# Changing a nanobody's loops against a DUF7668 domain

The surface covered by this nanobody combined a charged loop, a neighboring strand and a helical patch on a DUF7668 domain-containing protein from the unclassified Microgenomates group. All structures and binding effects here came from computational prediction, not laboratory measurement.

Target sequence: MLIALDQTVAEKIESAIRSIENELVNENYEKVVALTKDSRLTAKDVETALKNYSGKVTVAPGRVFDILEAIEISNFNPKAWAIDYDLWIDGKRSDLTLSLTVSFVGDETISSINNLHIL

Starting nanobody: QVQLVESGGGSAQPGGSLRLSCAVSGSIFGIYSAGWFRQAPGKQRELVARIYSRGGRTNYADSVKGRFTISRDNGWNTVYLQSNSLKPEDSAVYYCNVEALISPGTLADDYWGQGTQVTVSS

Backbone model:
Amino acid sequence: MLIALDQTVAEKIESAIRSIENELVNENYEKVVALTKDSRLTAKDVETALKNYSGKVTVAPGRVFDILEAIEISNFNPKAWAIDYDLWIDGKRSDLTLSLTVSFVGDETISSINNLHIL
Amino acid sequence: QVQLVESGGGSAQPGGSLRLSCAVSGSIFGIYSAGWFRQAPGKQRELVARIYSRGGRTNYADSVKGRFTISRDNGWNTVYLQSNSLKPEDSAVYYCNVEALISPGTLADDYWGQGTQVTVSS
């Protein structure tokens, strides 16, 4: 869980997720991918996943981060965490899940999109 | 089709205890969370306690921490609120809530019970 991590690491993960989420809210799919490195999805893949799911992405309430799990990936250098983040659509939680890998290089937070799918 | 039915309300003396139960029925694909809310006359409905399906994490209003415990059975058929060390300020109608998904590929929604009155003597 994010709460089990060092507070600075947890805040950086939350910030990275919020940056991606905000661009999804604004339907800026090229910027979504641009915020990431080595993502497995193109901007078109992201757009297609969202278009296939009725409604519009909205900002999730802050309490979702109180229970969000970040799973450390074994033998990964630099250290990285796998995260499944449920998108909120029309003000409600969805089963459309953004699967991310987040890592740190120095002070830089690196995010990669692994998938966007119904989980 | 989802129905929530509260029970276990009633009158208590200060320092007493009540155990509230919420029976959850209907066609549900999955539950994300269950909670207890309360509303006193002239006040807004407030969260009392919430329990999440992932990780079993709980959250409590500051006013009830250490006194109230939310729990549920393994199948989420019943959600409980063990309410100890009751105070007159705890007097309210208590509502059960679940955030649940009815079918895959749809949005979760909030489902509410009809409420049960808790009255703590002043």
């Amino acid at each position: 869980m994010l709460i089990a991590l060092d507070q600075t690491v947890a805040e950086k993960i939350e910030s990275a997720i919020r940056s991606i989420e905000n661009e999804l809210v604004n339907e800026n799919y090229e910027k979504v991918v641009a915020l990431t490195k080595d993502s497995r999805l193109t901007a078109k893949d992201v757009e297609t996943a969202l278009k296939n799911y009725s409604g519009k992405v909205t900002v999730a309430p802050g309490r979702v981060f109180d229970i969000l799990e970040a799973i450390e990936i074994s033998n990964f250098n630099p250290k990285a965490w796998a995260i499944d983040y449920d998108l909120w659509i029309d003000g409600k939680r969805s089963d459309l899940t953004l699967s991310l890998t987040v890592s740190f290089v120095g002070d830089e937070t690196i995010s990669s999109i692994n998938n966007l799918h119904i989980l | 089709q989802v129905q929530l039915v509260e029970s276990g309300g009633g009158s208590a003396q200060p320092g007493g205890s009540l155990r509230l139960s919420c029976a959850v029925s209907g066609s549900i694909f999955g539950i994300y969370s269950a909670g207890w809310f309360r509303q006193a006359p002239g006040k807004q409905r407030e969260l009392v306690a919430r329990i999440y399906s992932r990780g079993g994490r709980t959250n409590y209003a500051d006013s009830v921490k250490g006194r109230f415990t939310i729990s549920r059975d393994n199948g989420w058929n019943t959600v409980y609120l063990q309410s100890n060390s009751l105070k007159p300020e705890d007097s309210a109608v208590y509502y059960c809530n679940v955030e649940a998904l009815i079918s895959p590929g749809t949005l979760a929604d909030d489902y509410w019970g009809q409420g049960t009155q808790v009255t703590v003597s002043s």

Numbering runs sequentially along each chain, without an antibody scheme. Every change was made on the nanobody, and each mutant was built from and compared with the best design so far, called the reference.

## G105→V/L107→M

In CDR3, G105 made a backbone hydrogen bond to target D95, while L107 rested against target I89, K92 and S94. The predicted consequence of changing both was much worse binding. No reliable pose emerged. Valine may have strained the loop, or methionine may have fitted poorly.

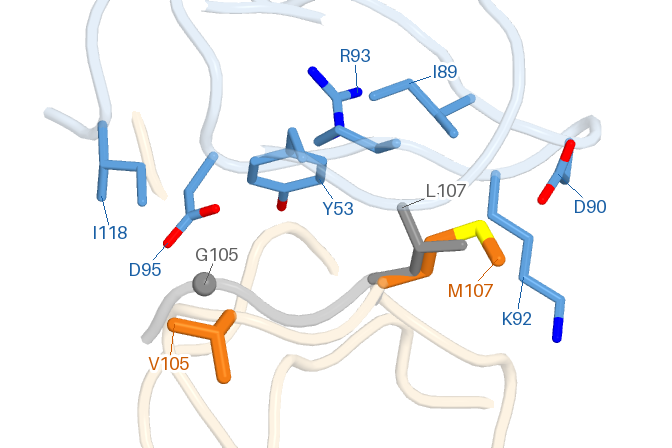
G105→V/L107→M overlaid on the earlier pose near target I89, K92 and D95, with old side chains gray, new ones orange and target residues blue. Here and below, any dashes link polar atoms that lie close in one sampled model; the discussion ignores those that don't recur across predictions.

## E99→Q/D109→E

These CDR3 acids formed salt bridges, E99 with target R93 and D109 with target K92. As a variant of the reference, this was predicted to be a far weaker binder. It could not be placed confidently. Losing one charge or extending the other's reach could have disrupted the pairing.

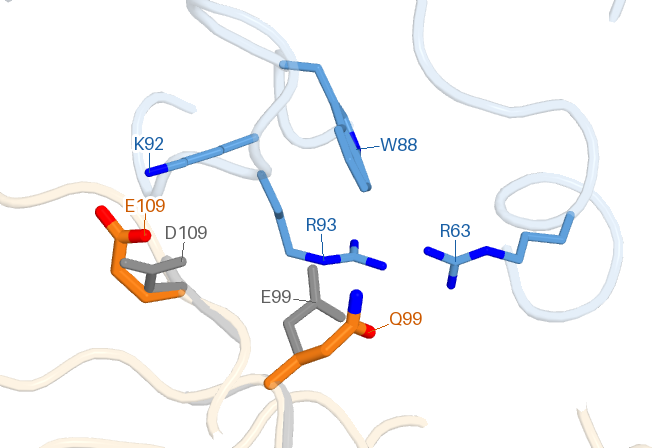
E99→Q/D109→E overlaid on the earlier pose near target K92 and R93.

## Y32→D/L101→A

Y32 in CDR1 lay against target R93, and L101 in CDR3 against target D95. Against the target, the mutant was modelled as performing far worse than the reference. Its pose was uncertain, but shrinking both side chains plausibly removed useful packing.

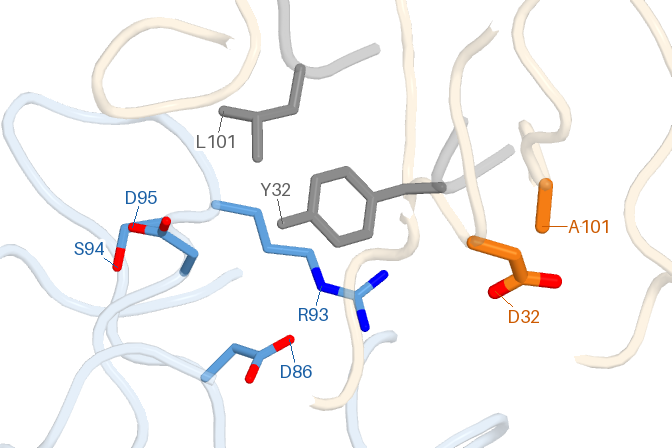
Y32→D/L101→A with target R93 and D95.

## E99→L

This change replaced only E99, the salt-bridge partner of target R93. Predicted binding worsened sharply. No dependable pose remained, and since leucine cannot pair with arginine's charge, the carboxylate probably mattered.

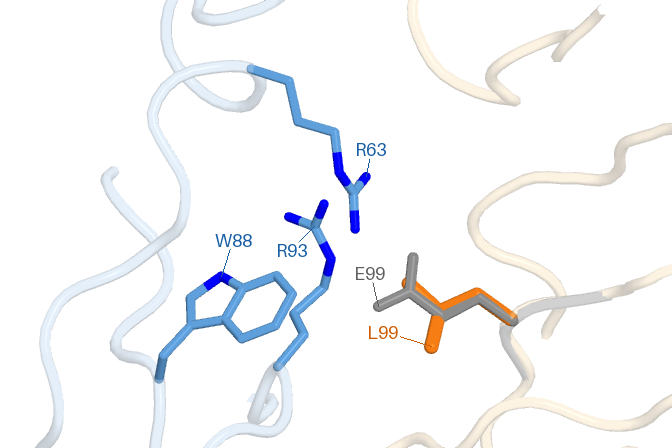
E99→L overlaid on the earlier pose near target R63, W88 and R93.

## Y52→N/E99→D

Y52 in CDR2 contacted target I67, and E99 paired with target R93. The mutant was computed to be a weaker binder than the reference. Its placement was unresolved. Aspartate kept the charge with less reach, while asparagine gave up an aromatic surface, so either could have been responsible.

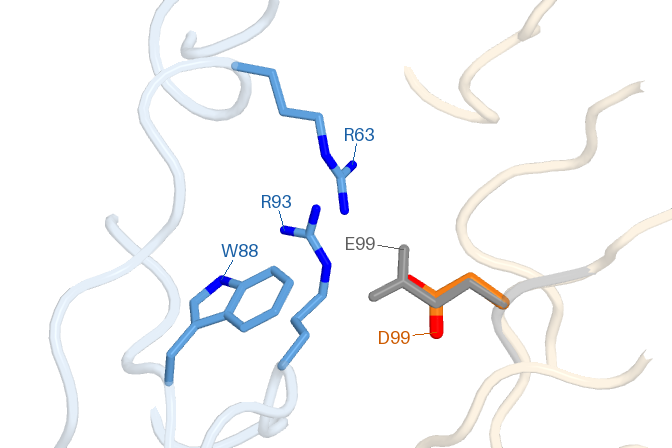
E99→D overlaid on the earlier pose near target R63, W88 and R93.

## L107→I/D109→I

L107 nestled among target I89, K92 and S94, and D109 paired with that same lysine. In the prediction, this mutant fared far worse than the reference. No convincing complex formed. Possible causes were the missing charge and isoleucine's branching close to the backbone.

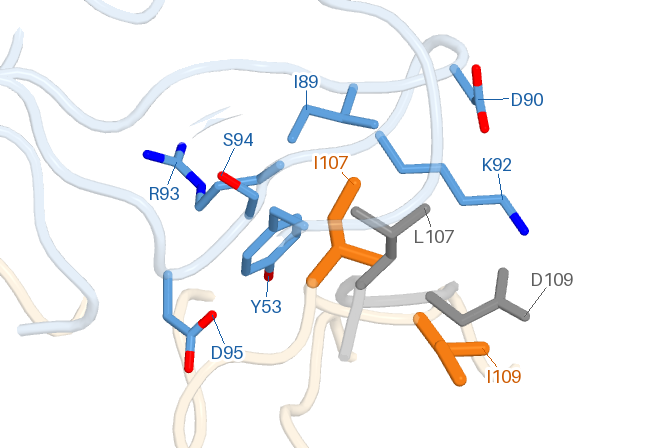
L107→I/D109→I overlaid on the earlier pose near target I89, K92 and S94.

## R57→P

R57 in CDR2 stretched across target M1, I3 and I67. With proline there, predicted binding improved, and this mutant became the reference.

P57 touched target I3 and D66. A compact, uncharged ring may have suited this largely nonpolar patch, or stiffened the loop. The gain came even though binder R54 now sat near the similarly charged target R93.

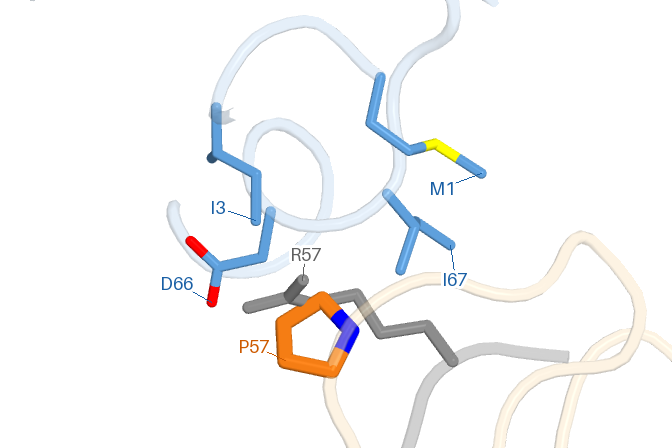
R57→P with target M1, I3, D66 and I67.

## Y32→L/L101→E

Y32 leaned on target R93, and L101 on target D95. As a variant of the new reference, this was expected to bind far more weakly. It yielded no trustworthy pose. Removing the ring beside arginine and putting an acid beside aspartate were both plausible liabilities.

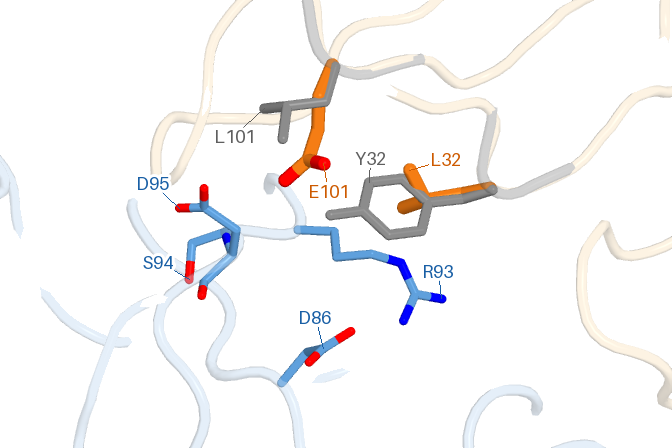
Y32→L/L101→E overlaid on the earlier pose near target R93 and D95.

## A108→V

A108 in CDR3 touched target R93 and shared a backbone-to-backbone hydrogen bond with it. Against the target, the mutant's modelled performance was worse than the reference's. Valine kept both interactions, and a potentially repulsive approach between binder R50 and target R63 disappeared, so the contacts did not explain the decline.

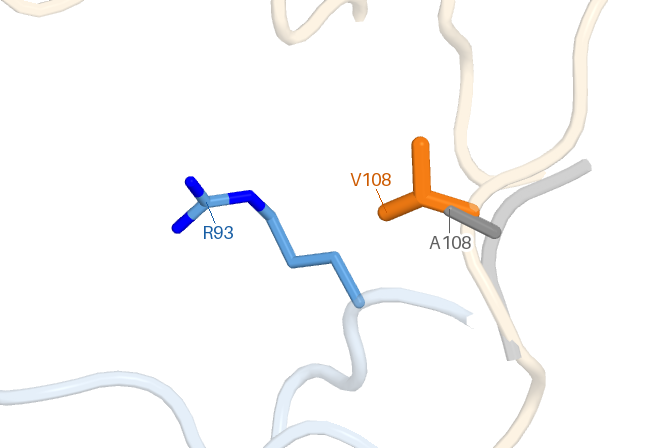
A108→V with target R93.

## L101→N/A108→V

L101 lay against target D95, while A108 held target R93 through packing and its backbone. Changing them together improved predicted binding, and both changes entered the reference.

N101 hydrogen-bonded to target D95, and V108 preserved alanine's interactions. Binder R50 again left the vicinity of target R63, while P57 lost contact with target I3 and D66. Because valine alone had hurt on the same background, the gain pointed to asparagine, whose amide probably suited a carboxylate better than leucine's hydrocarbon did. N101 was never tested without V108, however.

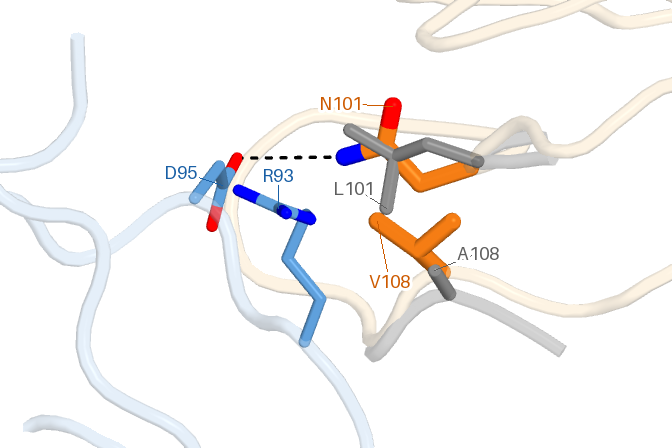
L101→N/A108→V with target R93 and D95.

## Y32→H

Here Y32, which rested on target R93, was changed alone. The mutant was predicted to be a much weaker binder than the reference. With no reliable pose, the reason remained tentative: histidine's smaller, more polar ring may have been a poor surface for arginine.

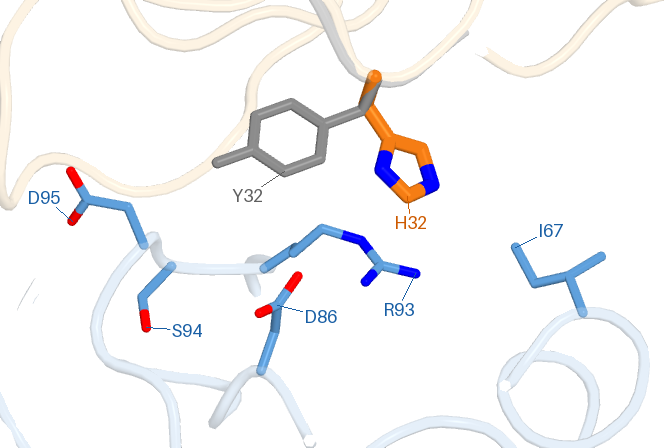
Y32→H overlaid on the earlier pose near target D86 and R93.

## T106→L

T106 in CDR3 made a backbone hydrogen bond to target Y53. In the model, the mutant performed far worse than the reference. L106 only grazed target Y53 and D95, and the hydrogen bond was gone, although binder P57 gained contact with target I67. Threonine's side chain may have helped position the backbone for that bond.

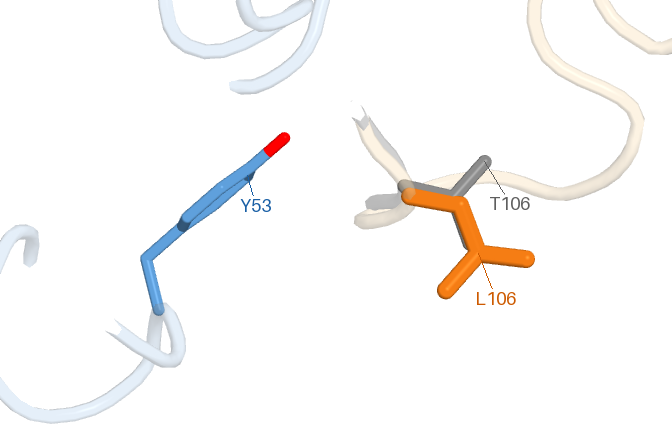
T106→L with target Y53.

## G30→K/Y32→F

In CDR1, G30 had no consistent target contact, and Y32 lay against target R93. The computed effect was better binding, so both changes were carried forward.

K30 hydrogen-bonded to the backbone of target L119, the chain's last residue, while F32 kept the contact with target R93. The tyrosine hydroxyl thus appeared dispensable here. Lysine's reach may have added an anchor, but neither change was tested alone.

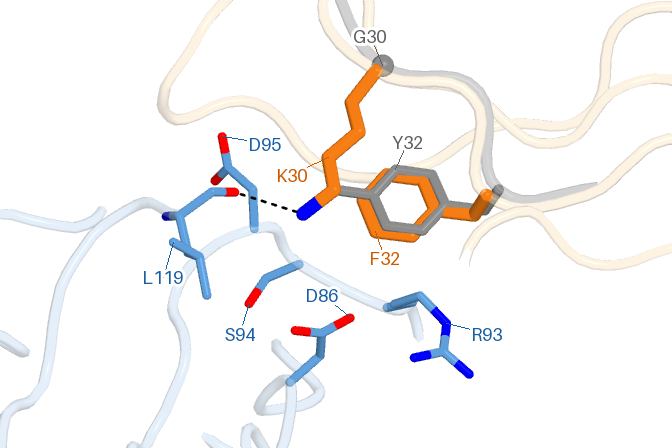
G30→K/Y32→F with target R93 and L119.

## R54→S/S103→L

R54 in CDR2, originally paired with target E69, now formed a salt bridge with target D86 and remained near target R93. S103 in CDR3 only brushed target D95. As a variant of the reference, this was a weaker predicted binder.

S54 touched target E69, and L103 was as marginal a contact as serine. Losing the salt bridge may have outweighed any relief from repulsion, though leucine could also have contributed.

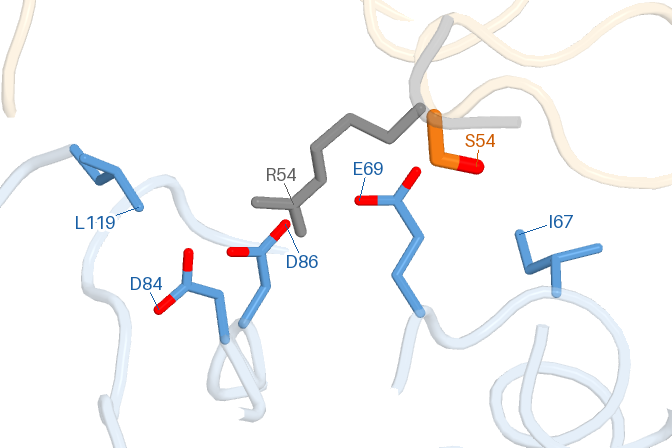
R54→S with target E69, D84 and D86.

## G105→D/L107→V

The backbone of G105 hydrogen-bonded to target D95, and binder L107 sat against target I89, K92 and S94. The mutant was predicted to perform far worse than the reference, and neither change was kept. No credible pose was found. Target D95 may have repelled the new aspartate, the loop may have needed glycine's flexibility, or valine may have been too short to replace leucine.

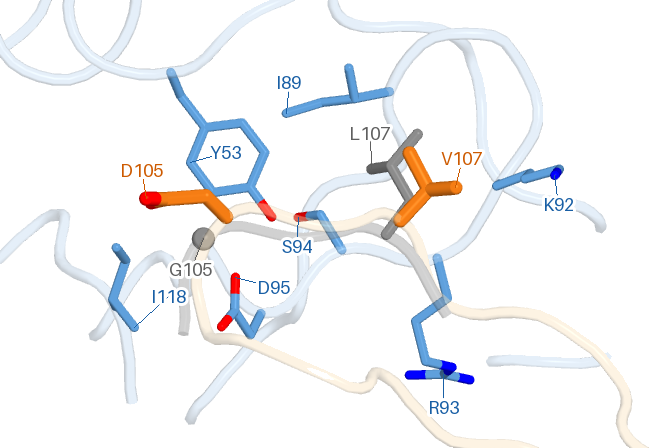
G105→D/L107→V overlaid on the earlier pose near target I89, K92, S94 and D95.

## G30→K/Y32→F/R57→P/L101→N/A108→V

The best design overall carried these five changes. It had a confidently modelled interface and was predicted to bind far better than the starting nanobody.

Final sequence: QVQLVESGGGSAQPGGSLRLSCAVSGSIFKIFSAGWFRQAPGKQRELVARIYSRGGPTNYADSVKGRFTISRDNGWNTVYLQSNSLKPEDSAVYYCNVEANISPGTLVDDYWGQGTQVTVSS

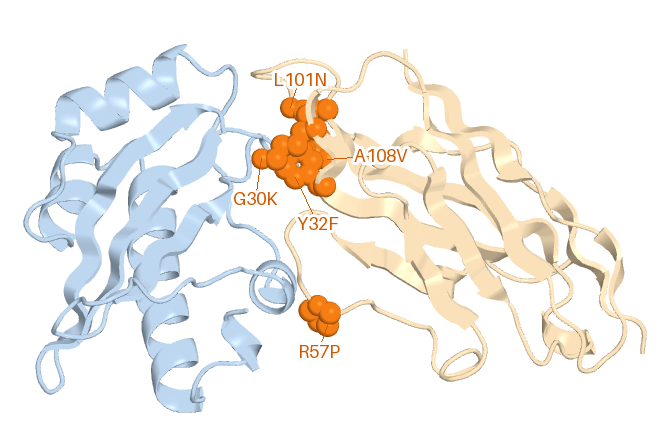
The whole final complex, with the target pale blue, the binder pale orange and side chains that differ from the start as orange spheres.

## What this target wants from a binder

The predictions favored a CDR3 fitted closely to the target's I89–D95 stretch. That meant a neutral hydrogen-bonding side chain at binder position 101, glycine at 105, leucine at 107 and aspartate at 109 facing target K92, though the last three were changed only in pairs. Backbone bonds from binder positions 105, 106 and 108 completed the fit. Glutamate at 99 also looked worth keeping, although its salt bridge was not among the final contacts.

Elsewhere on the binder, the models favored a six-membered aromatic ring at 32 against target R93, and proline at 57 beside the helical patch. The best design also had lysine at 30 reaching target L119, tyrosine at 52 on target I67, and arginine at 54 paired with target D86.

The clearest things to avoid were leucine at binder position 99 or 106 and histidine at 32, each of which alone sharply weakened predicted binding.